Scientist: The target is an NTF2-like protein from Aspergillaceae: MWWTPATQPRPLTTLPPPSSDEIEAIISVTKGFLAALNTKSSVEFDKYCVRAGGMSLWPPPPTLPRFCTIGAFVEQIAKVTDDIDERIWDPEVKAYGLGNLAAVWAPFRAKINGIVDHVGVELFILHKMNGEWKVTGLADSCRLPTEEEKQLLH

The starting nanobody, numbered sequentially along its chain, is: QVQLQESGGGLEQAGDSLRLSCAASGLTESNGTIGWFRQAPGKEREFVAYISYDGIFIYYTNSVKGRFTISRDNAKNTVYLQMNSLKPEDTAVYYCARIDDPGLSKFRKPELYWGQGTQVTVSS

Colleague: Every structure and binding outcome here is a prediction from modelled complexes, not a measurement.

Scientist: In the first trial, should Tyr50→His + Phe107→Trp bind worse than the starting design, our template?

Colleague: Yes, far worse, by prediction. The binder's Tyr50, in CDR2, lies against the target's Pro61, Pro62 and Leu64 loop. Its Phe107, in CDR3, sits among target Phe73, Ile77, Ile84, Ile112 and His118. Histidine is smaller and more polar than tyrosine, and tryptophan may crowd that pocket, but the variant has no reliable pose and neither substitution can be singled out.

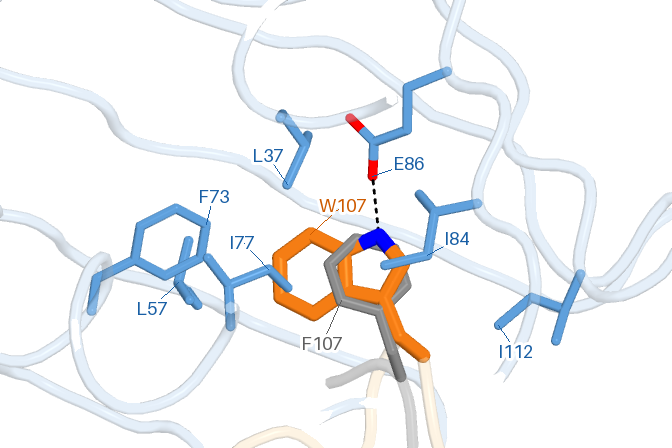
Phe107→Trp near target Phe73, Ile77, Ile84 and Ile112, with the old side chain gray, the new one orange and target residues blue. In every panel, a dashed line is a polar contact in that particular model; the text goes by what most predictions agree on, which may be fewer bonds.

Scientist: Assume Arg108→Asp is introduced. Is binding predicted to drop?

Colleague: No, it's predicted to rise, and this becomes the template. Arg108 in CDR3 only grazes target Thr63, and aspartate lightly brushes Thr63, Arg66 and Val80. The binder also gains a backbone hydrogen bond from Ser105 to target Arg66, and a contact from Lys106 to target Leu57. Removing a positive charge near Arg66 plausibly helps the loop settle.

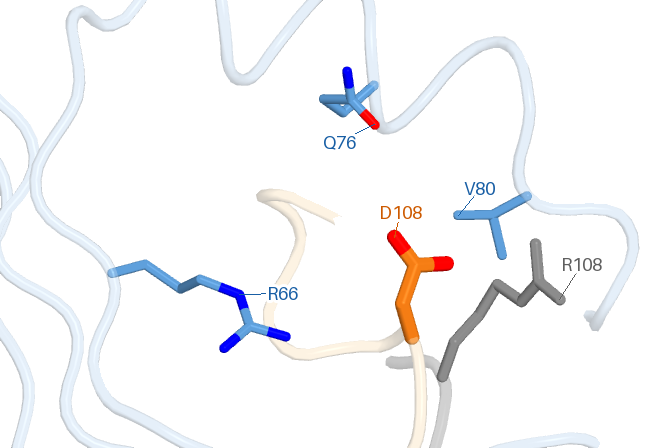
Arg108→Asp near target Arg66, Gln76 and Val80.

Scientist: Does Leu104→Tyr + Pro110→Tyr favour binding or disfavour it?

Colleague: It strongly disfavours it in the model. In the template's CDR3, Leu104 rests on the target's helical Gln76, and Pro110 meets target Pro62 and Thr63. The variant finds no dependable placement. Added bulk or the loss of proline's rigidity could be responsible.

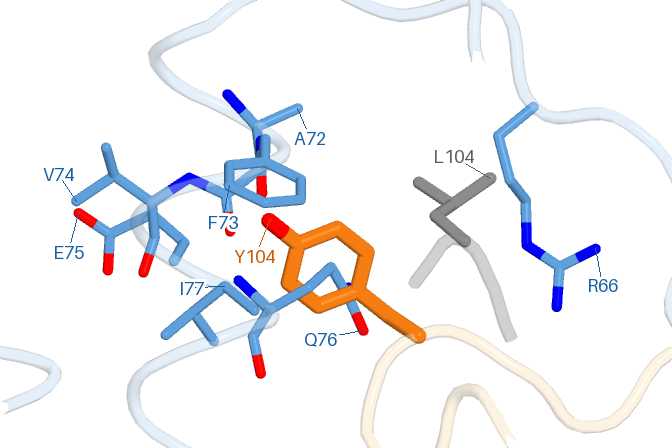
Leu104→Tyr laid onto the earlier design's pose, near target Arg66, Phe73 and Gln76.

Scientist: Rate Tyr59→Trp + Asp101→Leu: helps, hurts, or neutral?

Colleague: It hurts predicted binding. Tryptophan in CDR2 keeps Tyr59's contacts with target Trp58 and Pro61. In CDR3, Asp101 touches target Leu64 and forms a salt bridge with Arg66, whereas leucine merely leans on Arg66. The binder's Lys106 also loses its hydrogen bond to target His118. The visible losses lie in CDR3, though either substitution could contribute.

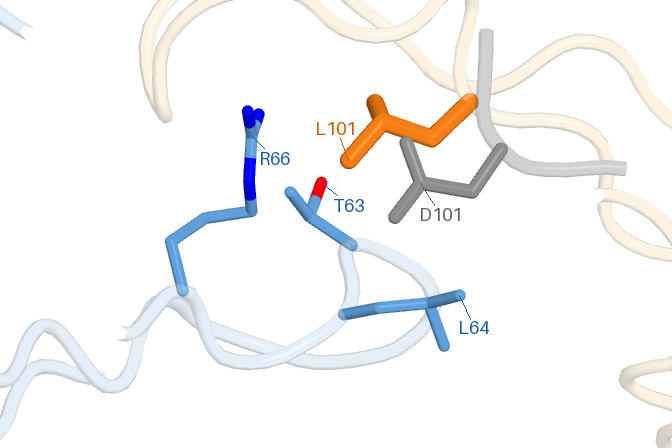
Asp101→Leu near target Thr63, Leu64 and Arg66.

Scientist: Where does Tyr50→Met + Pro110→Gln stand relative to the template?

Colleague: Far behind in predicted binding, with no trustworthy pose. The template's Tyr50 hydrogen-bonds to target Trp58 and touches Pro61 and Leu64, while its Pro110 meets target Pro62 and Thr63. Two flexible side chains may fit this proline-rich loop less well than two rings.

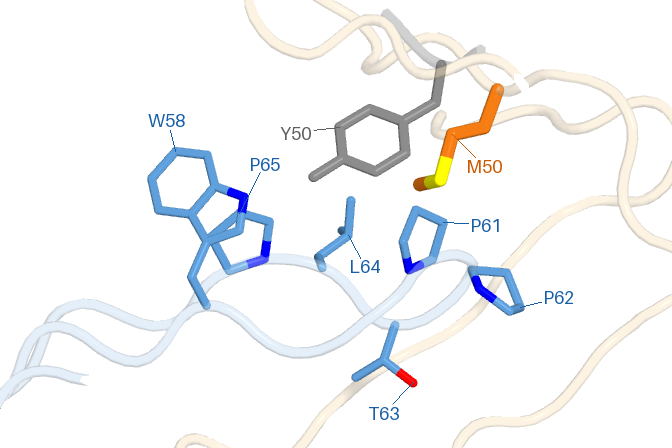
Tyr50→Met near target Trp58 and the Pro61 to Pro65 loop.

Scientist: Is binding lost with Phe57→Leu?

Colleague: No, it's predicted to be preserved, and the template stays. Phe57 in CDR2 touches target Trp58, Pro65 and Phe67, while leucine reaches only Pro65. The aromatic ring seems dispensable.

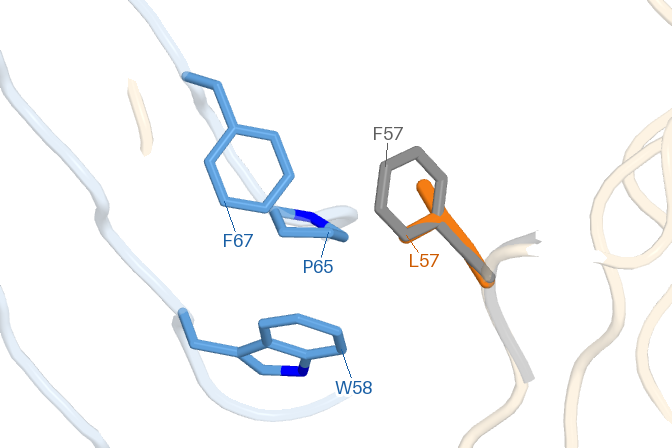
Phe57→Leu near target Trp58, Pro65 and Phe67.

Scientist: Should Leu104→Ile bind worse than the template?

Colleague: No, it's expected to bind about the same, so leucine stays. Isoleucine keeps the contact with target Gln76, adds Cys68 and Ala72, and hydrogen-bonds to Arg66 through its backbone. The binder's Lys106 and Phe107 gain contacts too, with target His118 and Glu86 respectively. Here extra contacts bring no evident advantage.

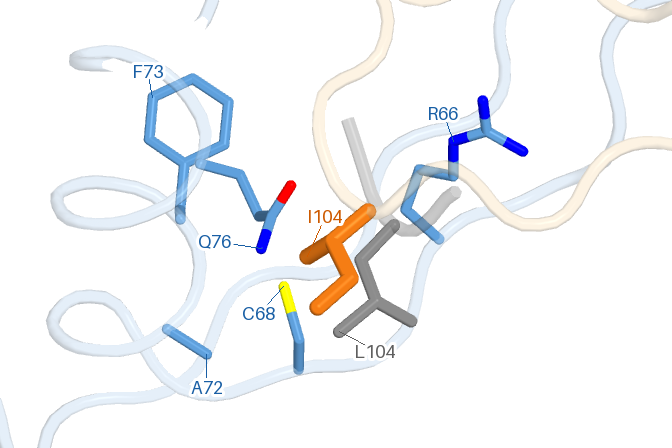
Leu104→Ile near target Arg66, Cys68, Ala72 and Gln76.

Scientist: Assume Phe57→Ile + Ser105→Leu. Does predicted binding drop?

Colleague: No, it's predicted to rise, and both substitutions enter the template. Ile57 keeps phenylalanine's contacts with target Trp58, Pro65 and Phe67. In CDR3, Leu105 retains serine's backbone hydrogen bond to target Arg66 and adds contacts with Phe73, Gln76 and Ile77. Some contacts elsewhere go, including the salt bridge from binder Lys109 to target Asp117. Covering that largely hydrophobic helix face is a plausible source of the gain, but neither substitution is tested alone.

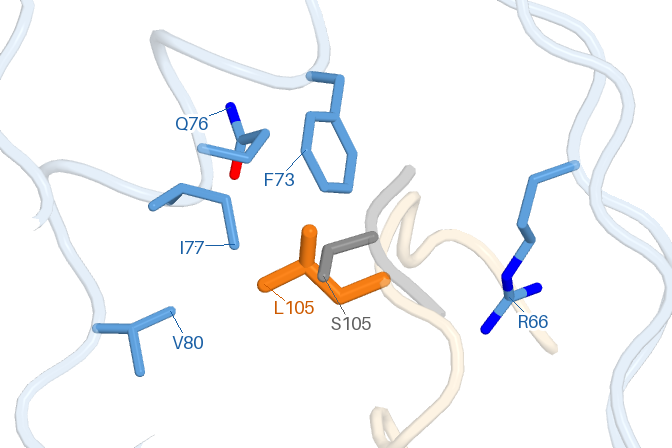
Ser105→Leu near target Arg66, Phe73, Gln76 and Ile77.

Scientist: Is Asp101→Pro favourable or unfavourable?

Colleague: Unfavourable, the model says. Asp101 touches target Leu64, hydrogen-bonds to its backbone and pairs with Arg66, while proline hardly reaches Leu64. The binder's Gly103 and Leu105 lose their backbone hydrogen bonds to Arg66, and its Lys106 loses the one to target His118. Proline's constrained backbone may distort CDR3.

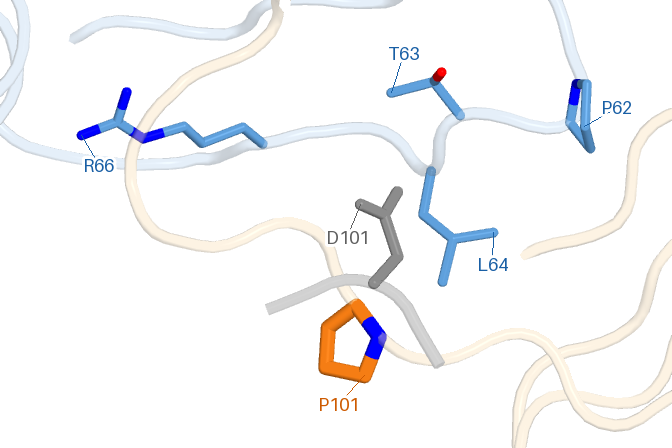
Asp101→Pro near target Pro62, Thr63, Leu64 and Arg66.

Scientist: How would you rate Asp101→Met?

Colleague: Neutral in the prediction, so aspartate stays. Methionine gives up the salt bridge and hydrogen bond but lies along target Thr63, Leu64 and Arg66. The charge therefore seems replaceable. Methionine maintains a real contact with Leu64, unlike proline or the leucine tried with Tyr59→Trp, and that may matter more.

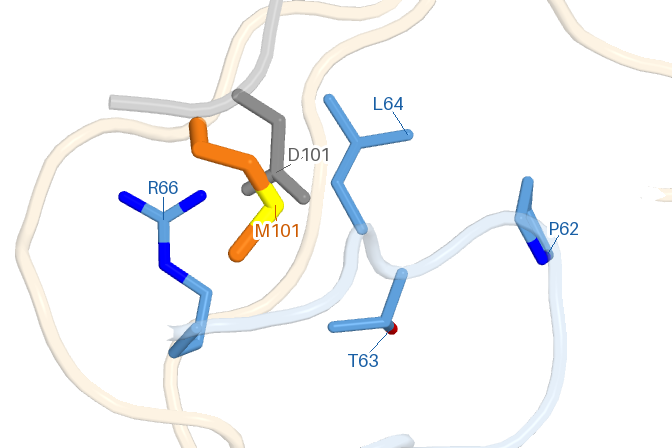
Asp101→Met near target Pro62, Thr63, Leu64 and Arg66.

Scientist: Where does Tyr50→Trp + Leu104→Phe stand?

Colleague: Behind the template in predicted binding. Trp50 keeps tyrosine's contacts with target Leu64 and Pro65 but loses the hydrogen bond to Trp58, and the binder's Ile57 slips off Pro65. Phe104 extends leucine's reach from target Gln76 to Cys68, Ala72 and Phe73, with a backbone hydrogen bond to Arg66. The CDR2 losses may outweigh those additions, although the two effects aren't separated.

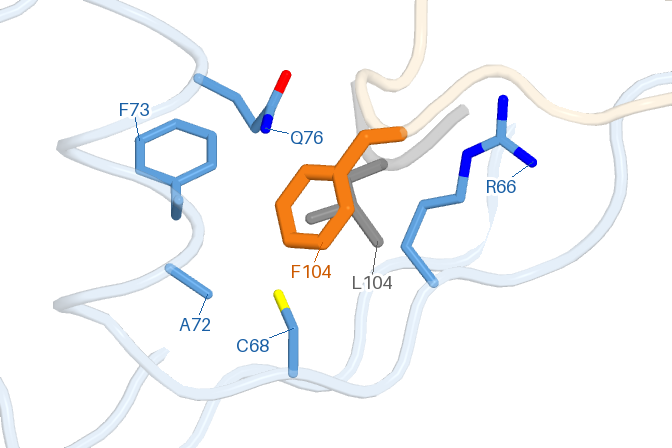
Leu104→Phe near target Arg66, Cys68, Ala72, Phe73 and Gln76.

Scientist: Is binding lost with Asp108→Leu + Leu112→Val?

Colleague: Yes, it's predicted to decline. In this template Asp108 makes a backbone hydrogen bond to target Arg66, whereas leucine only skims Thr63 and Arg66. Leu112 in CDR3 touches target Pro62, and the shorter valine holds no steady contact. Either loss could count, despite new backbone hydrogen bonds from binder Leu104 to target Arg66 and Gln76.

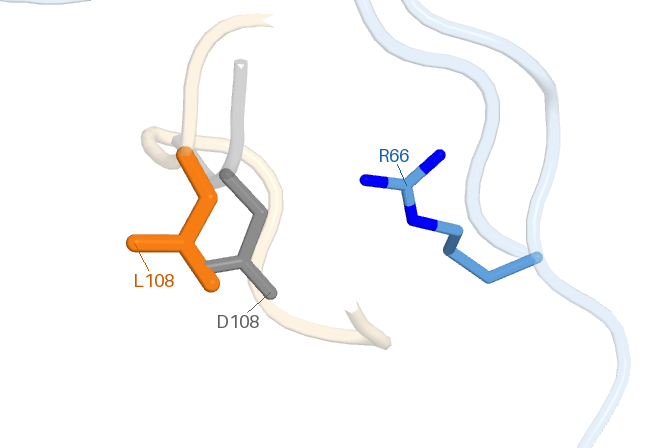
Asp108→Leu near target Arg66.

Scientist: Should we expect Phe107→Tyr to bind worse?

Colleague: No, it's expected to bind better, and it becomes the template. Phe107 by now touches target Val80, Ile84 and Ile112. Tyrosine contacts Phe73, Ile77, Ile84, Ile112 and His118, and hydrogen-bonds to Glu86. The salt bridge from binder Lys109 to target Asp117 also returns. The ring appears to suit the hydrophobic pocket while the hydroxyl finds a polar partner.

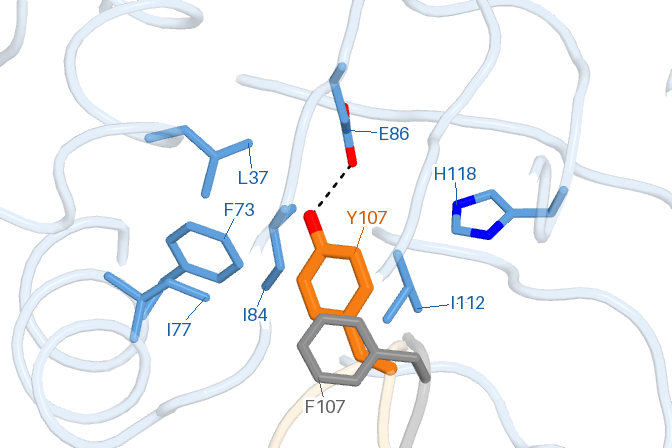
Phe107→Tyr among target Phe73, Ile77, Ile84, Glu86, Ile112 and His118.

Scientist: Assume Tyr50→Arg + Pro110→Ser. Is binding predicted to drop?

Colleague: Yes, it's predicted to drop sharply, with no credible pose. Tyr50's hydrogen bond to target Trp58 and Pro110's fit against target Pro62 and Thr63 are again at stake. A charged side chain and a small polar one probably suit this mostly nonpolar loop poorly, though their shares are unknown.

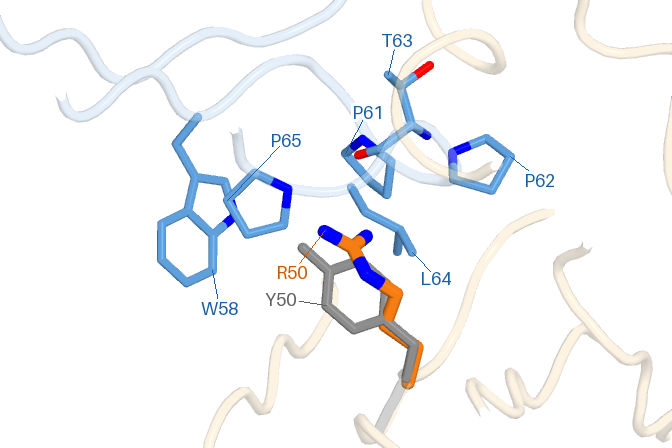
Tyr50→Arg laid onto the earlier design's pose, near target Trp58, Pro61 and Leu64.

Scientist: Does Leu112→Trp favour binding or disfavour it?

Colleague: It heavily disfavours it, by prediction. Tryptophan touches target Pro62 as leucine does, and the binder's framework Phe47 gains a contact there. But binder Tyr50 loses target Pro61, and binder Asp101 loses both its contact and its hydrogen bond with target Leu64. The large ring may displace its neighbours from the target's loop.

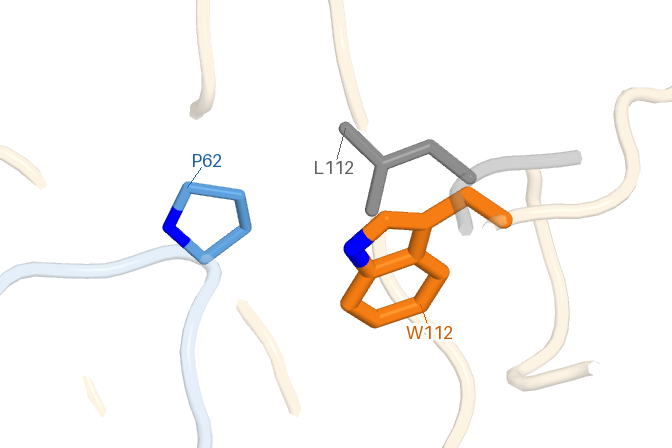
Leu112→Trp beside target Pro62.

Scientist: Rate Tyr107→Val: helps, hurts, or neutral?

Colleague: It hurts in the model. Valine touches target Val80, Ile84 and Ile112, but gives up tyrosine's contacts with Phe73, Ile77 and His118 and its hydrogen bond to Glu86. It seems too short to span the pocket, and it has no hydroxyl.

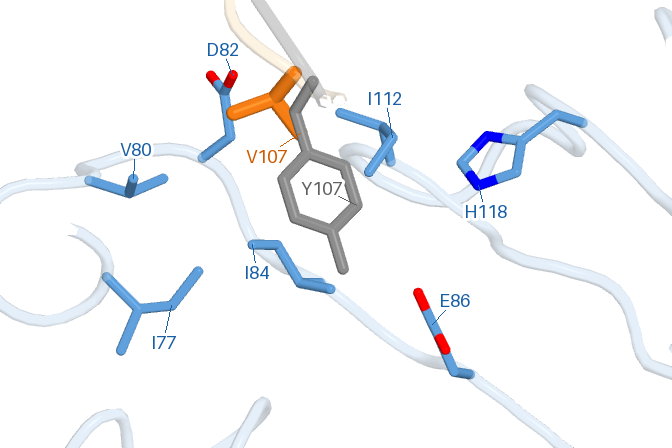
Tyr107→Val near target Val80, Ile84, Glu86, Ile112 and His118.

Scientist: Where does Tyr59→Leu + Leu105→Ile stand against the template?

Colleague: Behind it in predicted binding. Leu59 keeps tyrosine's contact with target Pro61 but loses Trp58. Ile105 matches leucine's contacts with target Phe73, Gln76 and Ile77 and its backbone hydrogen bond to Arg66, while binder Lys106 loses a contact with target His118. The missing ring at 59 is a reasonable suspect, but isoleucine's different branching could also matter.

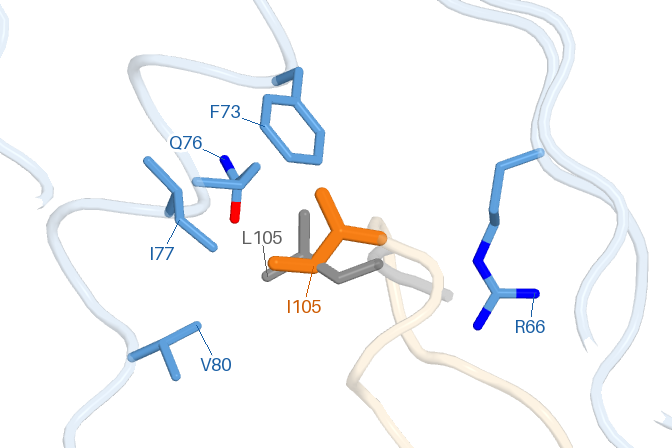
Leu105→Ile near target Arg66, Phe73, Gln76 and Ile77.

Scientist: Which design is best overall?

Colleague: The template carrying Phe57→Ile + Ser105→Leu + Phe107→Tyr + Arg108→Asp. It has a confidently modelled interface and is predicted to bind far better than the start.

Its sequence is: QVQLQESGGGLEQAGDSLRLSCAASGLTESNGTIGWFRQAPGKEREFVAYISYDGIIIYYTNSVKGRFTISRDNAKNTVYLQMNSLKPEDTAVYYCARIDDPGLLKYDKPELYWGQGTQVTVSS

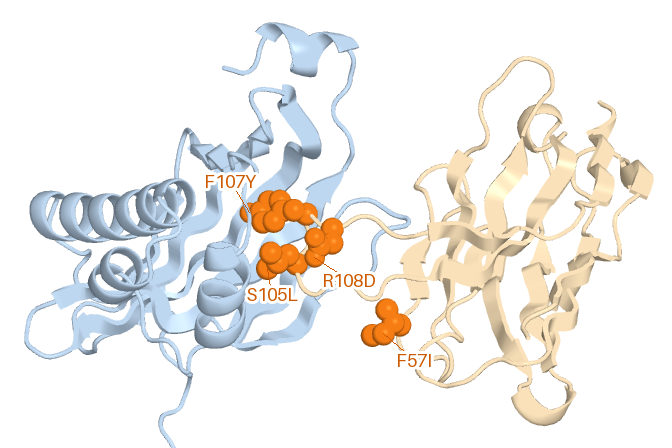
The whole final complex, with the target pale blue, the binder pale orange and the side chains that differ from the start as orange spheres.

Scientist: What does this target want from a binder?

Colleague: The predictions favour a CDR3 that combines hydrophobic fit with well-placed polar groups. That means tyrosine at 107, spanning the target's pocket and reaching Glu86, and leucine at 105 against the Phe73 to Ile77 helix face. Aspartate is preferred to arginine at 108, near target Arg66. The binder's Lys106, never varied, forms salt bridges with target Glu86 and Asp140.

Around the target's Trp58 and its proline-rich loop, the predictions favour keeping binder Tyr50, Tyr59, Pro110 and Leu112, though the evidence for the first three comes only from paired substitutions. There is some latitude elsewhere in the binder: position 57 accepts several hydrophobic side chains, 104 takes leucine or isoleucine, and 101 takes aspartate or methionine. The predictions argue against proline at 101, valine at 107 and tryptophan at 112, and against adding contacts at one position while loosening the hold on the target's loop.